The target was the E9imm peptide from Thermoactinomyces.

Target sequence: MDKFIKSKEELIVTVRKLINVEFSEEEETEILSLLEKSVPDFKELMRLIYWSDNKLTPEEIVEKVLRYQPIIIPPPSDD

Starting binder sequence: SNLEFSVRDVAPMLIHRQYIKYGVDFNEEEKEIALQLFLERAKRLGFPNVSVEEGRRLVEEAIAVVRQ

In silico complex, binder last:
């Protein structure tokens, strides 16, 4: 079974770790490959993390990427 | 491979790391070191033919982004 990120909360944590440089270079590459399979617009995600003039919070980045498509993934819950 | 899409992203990944993790503010010497690191990283990711000129452009663009 292919691995992918299943929840908005997990996406937010992952993006936070990328922004704060908590992964090694090798881990970073693998995490970005996982994100490519997990989000509807990976290019927009990369743009918001690395090419944006404004520092957005990880939550804002994930929300913009998920809302770029008509389908909205619900926020993570205590389920 | 298509240089514009994949290798273009290597520069900001490296520059962001240097800026955030190590506090590098990219004087001219630090820019040259960053260029060498970028070219080596690009080579390992399958982009061995990135020119020094294109590498410098990408590194400088990424530096501009982190400085806002």
């Amino acid at each position: 079974m292919d691995k992918f990120i299943k929840s908005k909360e997990e996406l937010i944590v992952t993006v936070r770790k990328l922004i704060n440089v908590e992964f090694s270079e090798e881990e970073e590459t693998e995490i970005l490959s996982l994100l490519e399979k997990s989000v509807p617009d990976f290019k927009e995600l990369m743009r918001l993390i690395y090419w944006s003039d404004n520092k957005l919070t990880p939550e804002e980045i994930v929300e913009k990427v998920l809302r770029y498509q008509p389908i909205i993934i619900p926020p993570p819950s205590d389920d | 491979s298509n240089l514009e899409f994949s290798v273009r992203d290597v520069a900001p990944m490296l520059i962001h790391r240097q800026y955030i993790k190590y506090g590098v503010d990219f004087n001219e010497e630090e820019k040259e070191i960053a260029l060498q690191l970028f070219l080596e990283r690009a080579k390992r990711l399958g982009f061995p033919n990135v020119s020094v000129e294109e590498g410098r452009r990408l590194v400088e663009e990424a530096i501009a982004v982190v400085r806002q």

All structures and all gains or losses in binding described here were predicted by computation, and none was checked by experiment.

## Step 1: F5Y

F5, in the loop before the binder's first helix, only grazed target K43. Its mutation to tyrosine was predicted to improve binding, and this variant became the template for further mutations. Y5 lay against target E36 and F42, while binder D9 gained contact with target K43 and binder L45 with target T29. The added hydroxyl may have suited this partly polar patch, although no hydrogen bond to it appeared.

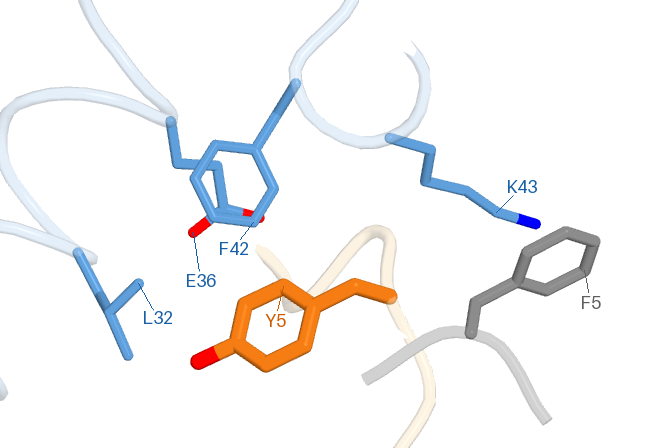
F5Y near target L32, E36, F42 and K43, with the old binder laid onto the new pose, the old side chain in gray, the new one in orange and target residues in blue. Only one of the repeated predictions is pictured each time, with dashes for its possible hydrogen bonds; only those that persist from model to model count as bonds in the text.

## Step 2: V10F

V10, in binder helix 1, sat against target L32 and M46. Phenylalanine here was strongly disfavored by the calculation, and valine stayed. No reliable bound structure emerged, but a plausible reading is that the space beside these hydrophobic residues was too small for an aromatic ring.

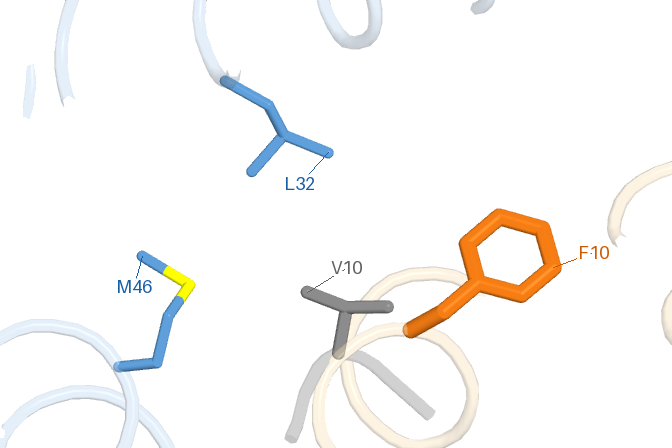
V10F laid onto the earlier design's pose, beside target L32 and M46.

## Step 3: H16F/R44I

In the binder, H16 of helix 1 hydrogen-bonded to the backbone of target I19 and touched target V21, while R44 of helix 2 formed a salt bridge with target E25. The double mutant was a much poorer predicted binder and was dropped. It could not be placed on the target with confidence. Neither new side chain could make its predecessor's polar interaction, so either or both may have been responsible.

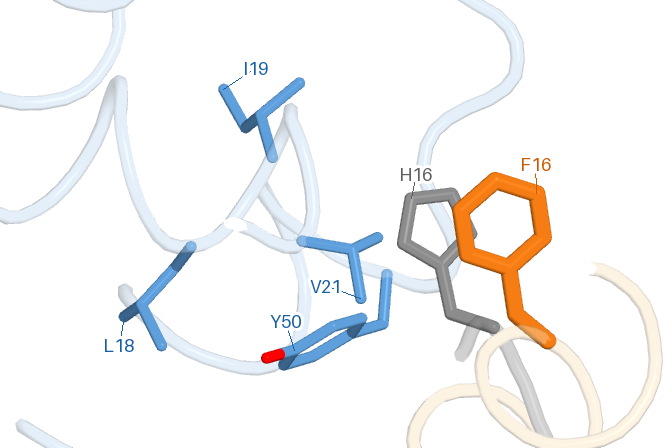
H16F with target L18, I19, V21 and Y50.

## Step 4: M13I

Binder M13, in helix 1, rested on target E28, L32 and Y50. Isoleucine was computed to be unfavorable, so the template kept methionine. I13 retained those neighbors and added target L18 and M46. Binder V10 also reached target F42 and binder H16 hydrogen-bonded to target Y50, but the salt bridge from binder R44 to target E25 disappeared. The branched side chain may have shifted the fit where flexible methionine could adapt, at a cost the added contacts did not repay.

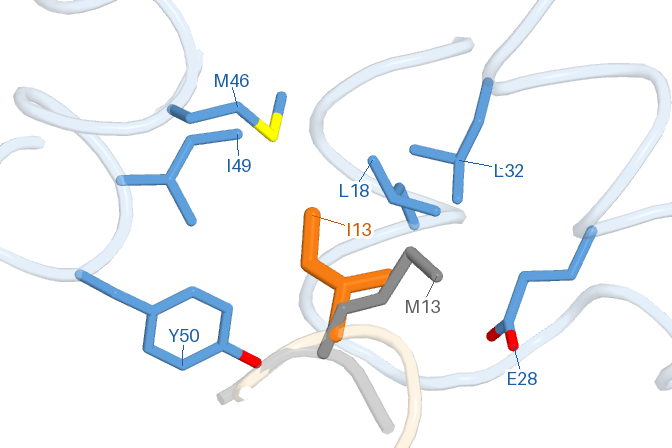
M13I among target L18, E28, L32, M46, I49 and Y50.

## Step 5: E4H/R17Q

Binder loop residue E4 made a backbone hydrogen bond to target E36, with their negative charges close together. R17, in helix 1, touched target V21, S24 and E25, hydrogen-bonded to the target backbone at F23 and S24, and formed a salt bridge with target E28. Together the mutations were predicted to be harmless but brought no gain, and the template was unchanged.

H4 only brushed target E36 and K43. Q17 kept the contact with target V21 and the bond to target F23, and hydrogen-bonded to target E28. Glutamine may have preserved enough of the polar network, or relief of repulsion at position 4 may have offset a loss.

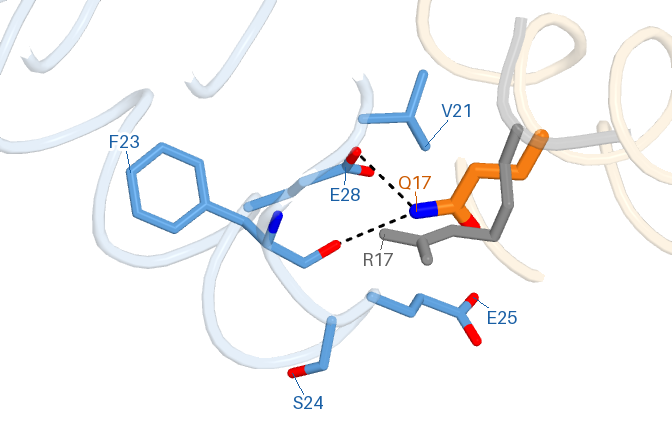
R17Q with target V21, F23, S24, E25 and E28.

## Step 6: R41E

From binder helix 2, R41 lay against target E25, hydrogen-bonded to its backbone and formed a salt bridge with target E28. Reversing the charge was predicted to impair binding severely, and arginine was retained. The variant had no dependable pose. A carboxylate facing two target glutamates would probably have lost arginine's attraction and added repulsion.

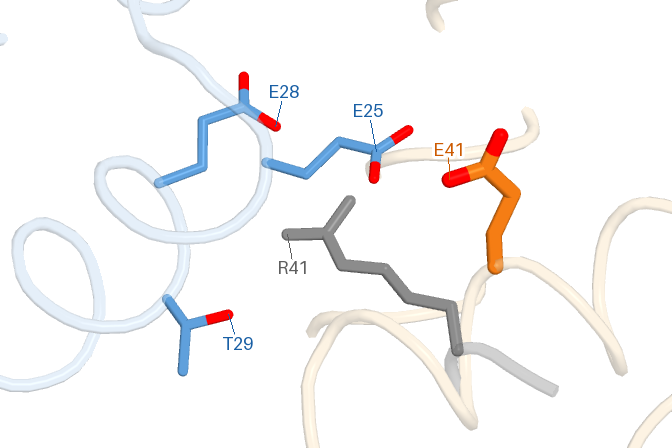
R41E near target E25, E28 and T29.

## Step 7: N2H/Y5N

Both positions lay in the binder's opening loop, where N2 made only glancing contact with target E36 and Y5 leaned on target E36 and F42. The calculation strongly disfavored the pair, which was set aside. Its binding mode was uncertain. Loss of the aromatic ring seemed the likelier cause, given how little N2 touched, but the mutations were not separated.

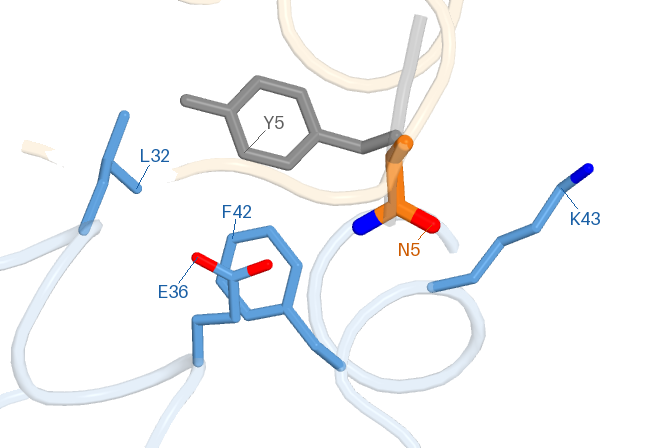
Y5N with target L32, E36, F42 and K43.

## Step 8: D9N

D9, in binder helix 1, contacted target K43 and made a backbone hydrogen bond to target W51. Asparagine was computed to be highly unfavorable and was not kept. No trustworthy complex was obtained. Since the two side chains are similar in size and shape, the negative charge probably mattered, perhaps through attraction to target K43.

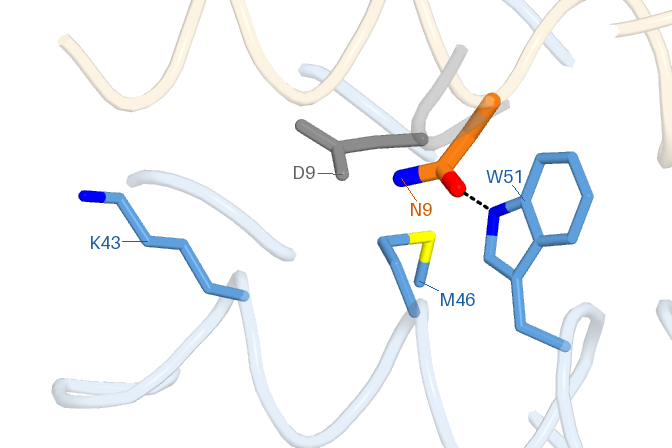
D9N beside target K43, M46 and W51.

## Step 9: R41M

This mutation put methionine in place of binder R41, the helix 2 partner of target E25 and E28. The result was a far poorer predicted binder, and the template stood. Its position on the target was unresolved. A long neutral side chain had fared badly just as an acidic one had, suggesting that the site needed arginine's positive charge or hydrogen bonding.

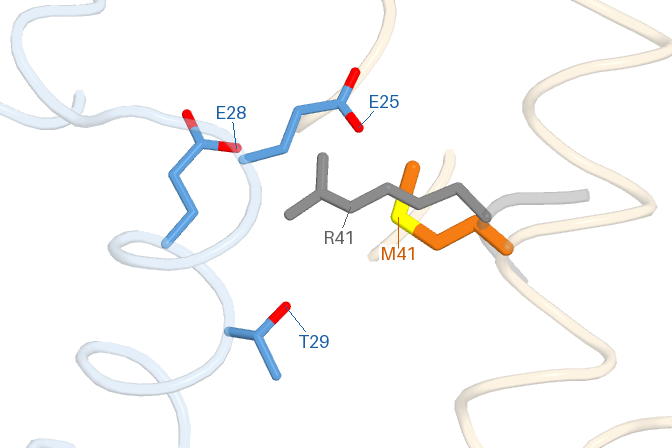
R41M laid onto the earlier design's pose, near target E25, E28 and T29.

## Step 10: E61F

E61, in binder helix 3, lay against target W51. Phenylalanine was predicted to be very harmful and was rejected. There was no reliable structure to explain why. An aromatic ring can pair well with tryptophan, but here it may have been too bulky, or the binder may have needed glutamate's polar end.

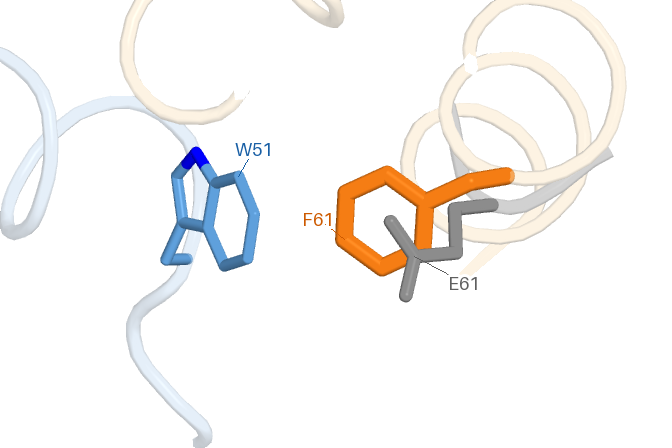
E61F next to target W51.

## Step 11: E4A/I20K

Binder loop residue E4 held its charge near target E36 while bonding to it through the backbone, and I20 in helix 1 touched target V21. The pair was favored by the calculation, and both mutations joined F5Y in the template.

A4 rested on target E36, and K20 still met target V21. Binder H16 gained a hydrogen bond to target E28, and binder R41 a salt bridge with target E25. Removing an acid and adding a base plausibly suited this acidic surface, though neither mutation could be credited alone.

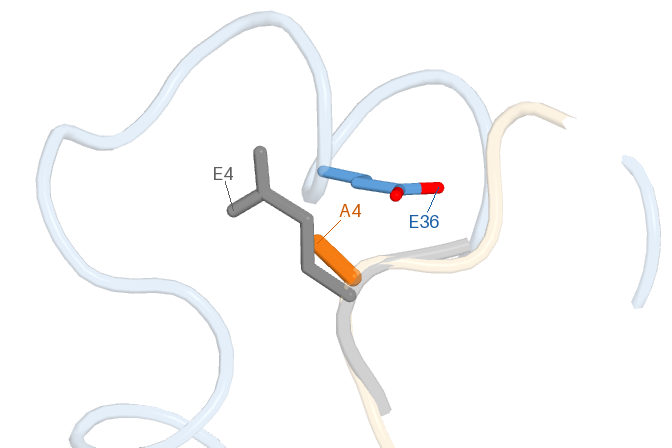
E4A beside target E36.

## Step 12: Y5F/R41I

In the new template, binder loop residue Y5 touched target F42, and R41 in helix 2 formed salt bridges with target E25 and E28. The combination was predicted to impair binding greatly and was discarded. No convincing pose was found. Earlier steps had favored tyrosine over phenylalanine at position 5 and arginine at position 41, so both mutations may have contributed, the lost salt bridges probably more.

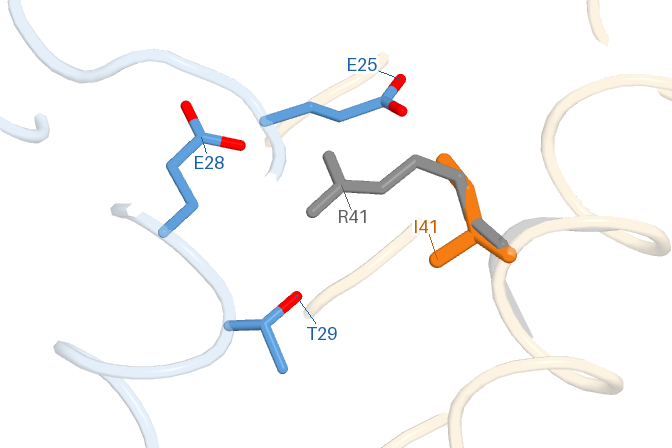
R41I laid onto the earlier design's pose, with target E25, E28 and T29.

## Step 13: A11L/H16V

Within binder helix 1, A11 scarcely reached target W51, while H16 touched target V21 and hydrogen-bonded to target E28. This variant was computed to be much less favorable than the template and was not carried forward. Its contacts could not be assigned. As in step 3, losing histidine's hydrogen bonding was a possible cause, but so was crowding by the larger leucine.

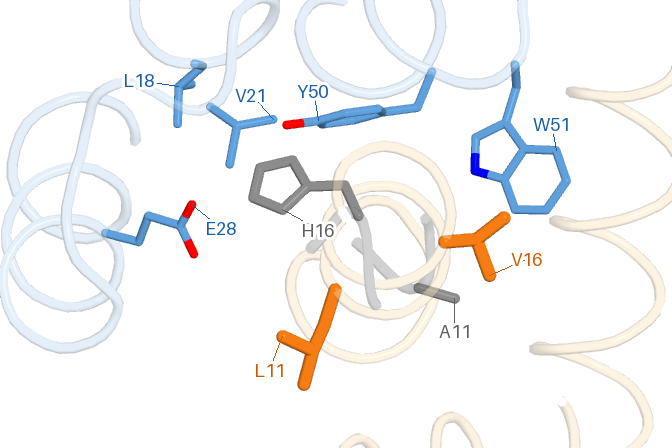
A11L/H16V laid onto the earlier design's pose, with target L18, V21, E28, Y50 and W51.

## Step 14: Y5I/R8M

Binder Y5 met target F42 from the loop, and R8 in helix 1 lay along target W51 and made a backbone hydrogen bond to it. The double mutation was strongly disfavored by the calculation, leaving the template as it was. The bound arrangement remained uncertain. Losing the tyrosine ring, arginine's contact with tryptophan, or both could have accounted for the result.

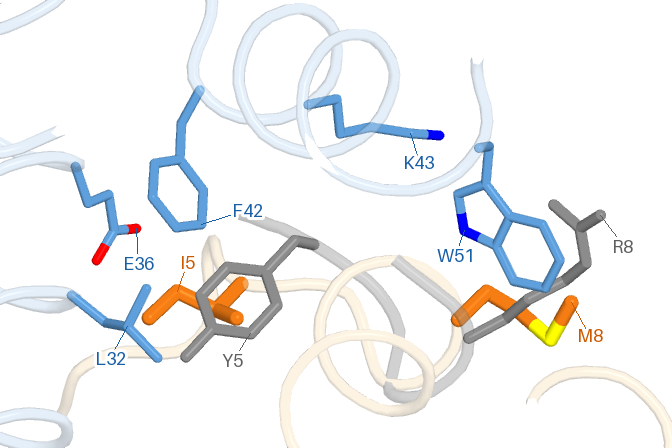
Y5I/R8M with target L32, E36, F42, K43 and W51.

## Step 15: A11V/E61M

Both binder residues bordered target W51, A11 marginally from helix 1 and E61 more fully from helix 3. Mutating them together gave a much poorer predicted binder, which was dropped. No credible complex was available to inspect. This was another hydrophobic replacement of E61, hinting that its polarity mattered, although valine's weaker helix preference at position 11 could also have contributed.

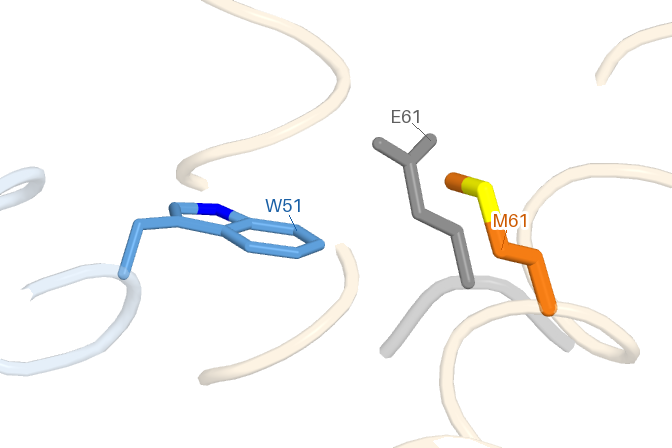
E61M next to target W51.

## Step 16: R17L

Binder R17, in helix 1, contacted target V21, S24 and E25, bonded to the backbone of target F23 and paired with the charge of target E28. Leucine was predicted to be very harmful, so arginine remained. The variant could not be positioned reliably. Set beside the glutamine tolerated in step 5, this suggested that side-chain hydrogen bonding mattered more here than charge itself.

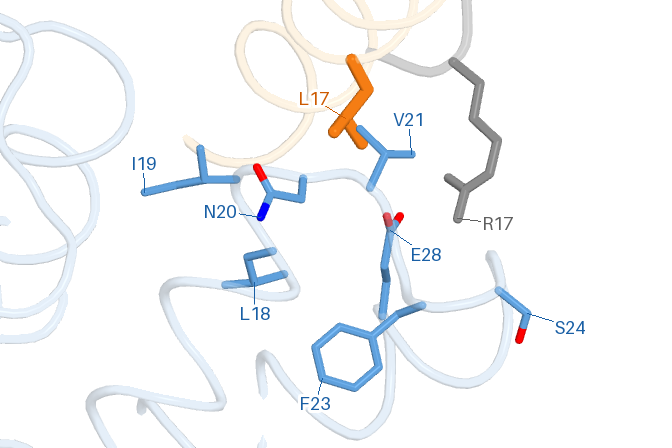
R17L laid onto the earlier design's pose, with target residues including V21, F23, S24 and E28.

## Step 17: N2D/R8E

Binder loop residue N2 had no consistent contact with the target, whereas R8 in helix 1 met target W51 through packing and a backbone hydrogen bond. The pair was computed to be highly unfavorable and was not adopted.

D2 likewise found no steady partner, and E8 only skimmed target W51. Binder V10 lost target M46, binder H16 its bond to target E28, and binder E61 its contact with target W51. Removing arginine may have unsettled the wider interface, and extra negative charge probably suited the acidic target poorly.

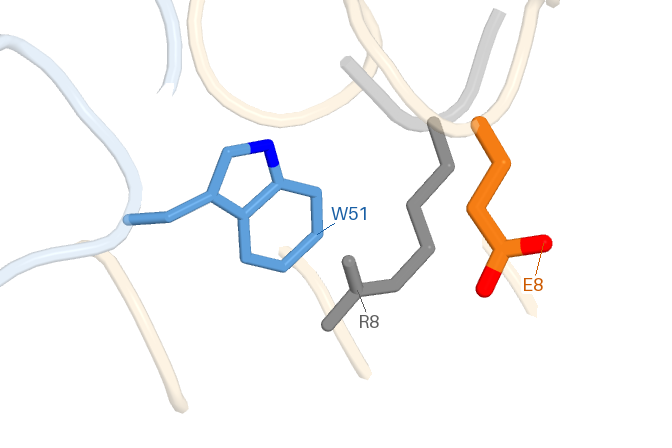
R8E beside target W51.

## Step 18: R8L

Here binder R8, the helix 1 neighbor of target W51, was mutated alone. Leucine was predicted to impair binding sharply, and the template kept arginine. No well-defined pose resulted. Together with the methionine and glutamate variants, this pointed to a need for arginine's long, positively charged side chain, possibly for a cation–π interaction with the tryptophan ring.

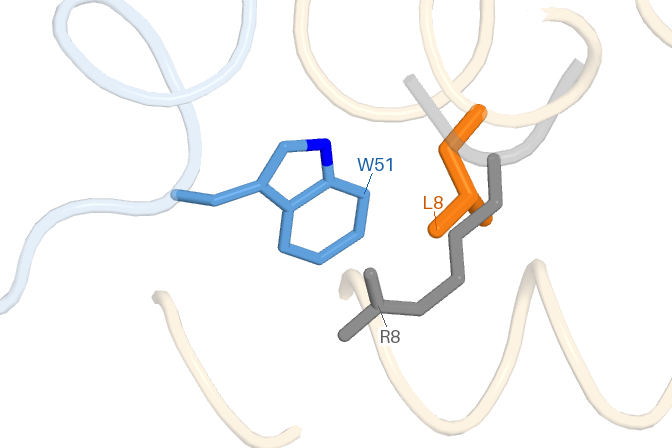
R8L beside target W51.

## Step 19: P12G

P12 sat within binder helix 1, against target Y50 and W51. Glycine was predicted to be helpful and entered the template.

G12 made only slight contact with those rings, and its neighbors rearranged. Binder A4 gained target F42, binder Y5 moved from target F42 to L32, and binder D9 moved from target K43 to M46. Binder R8 lost its backbone hydrogen bond to target W51 but still lay against it. Proline lacks the amide hydrogen that a helix uses, so its removal may have relieved strain or let the helix settle differently. The contacts alone did not explain the gain.

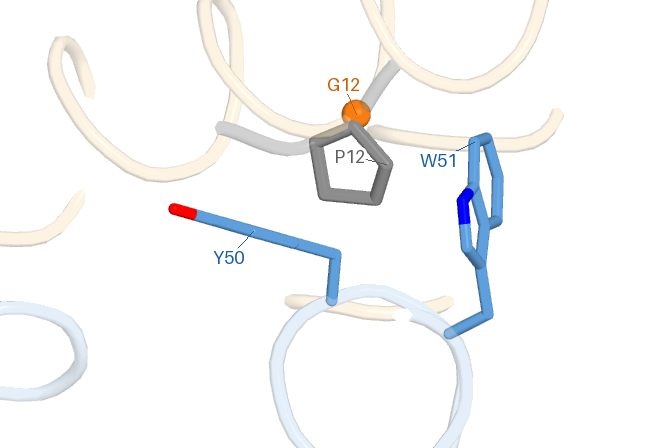
P12G with target Y50 and W51.

## The resulting design

The best design of the series carried E4A/F5Y/P12G/I20K. It was a far better predicted binder than the starting sequence, and its interface was modelled with confidence.

Final binder sequence: SNLAYSVRDVAGMLIHRQYKKYGVDFNEEEKEIALQLFLERAKRLGFPNVSVEEGRRLVEEAIAVVRQ

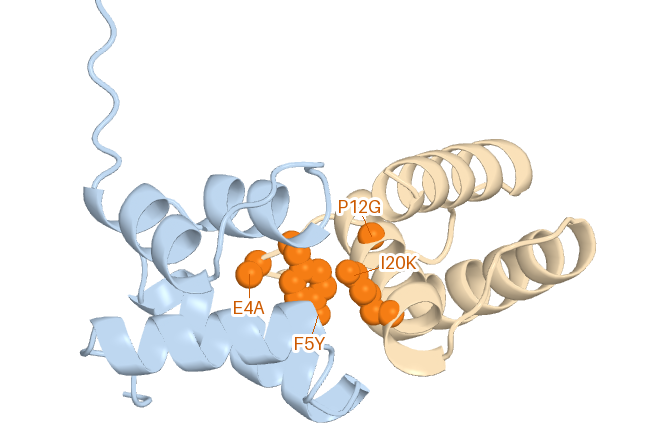
The whole final complex, with the target in pale blue, the binder in pale orange and the side chains that differ from the start as orange spheres.

## What the predictions favored

Binder helix 1 carried most of the interface. Near target L32 and M46, the predictions favored modest or flexible hydrophobic side chains: valine over phenylalanine at position 10, and methionine over isoleucine at 13. Glycine was preferred to proline at 12, despite touching less of the target.

The acidic patch at target E25 and E28 called for arginine at binder position 41 and a hydrogen-bonding side chain at 17. Binder H16, which bonded to the backbone of target I19 in the final model, also looked worth keeping, although it was never mutated alone. Around target W51, the predictions favored binder R8, D9 and E61, all charged despite their aromatic neighbor. At the edges, they favored tyrosine at binder position 5, and alanine at 4 together with lysine at 20.

The main things to avoid, by these calculations, were hydrophobic replacements for the binder's polar interface residues, an aromatic ring at position 10, and removal or reversal of the charges at positions 8, 9 and 41.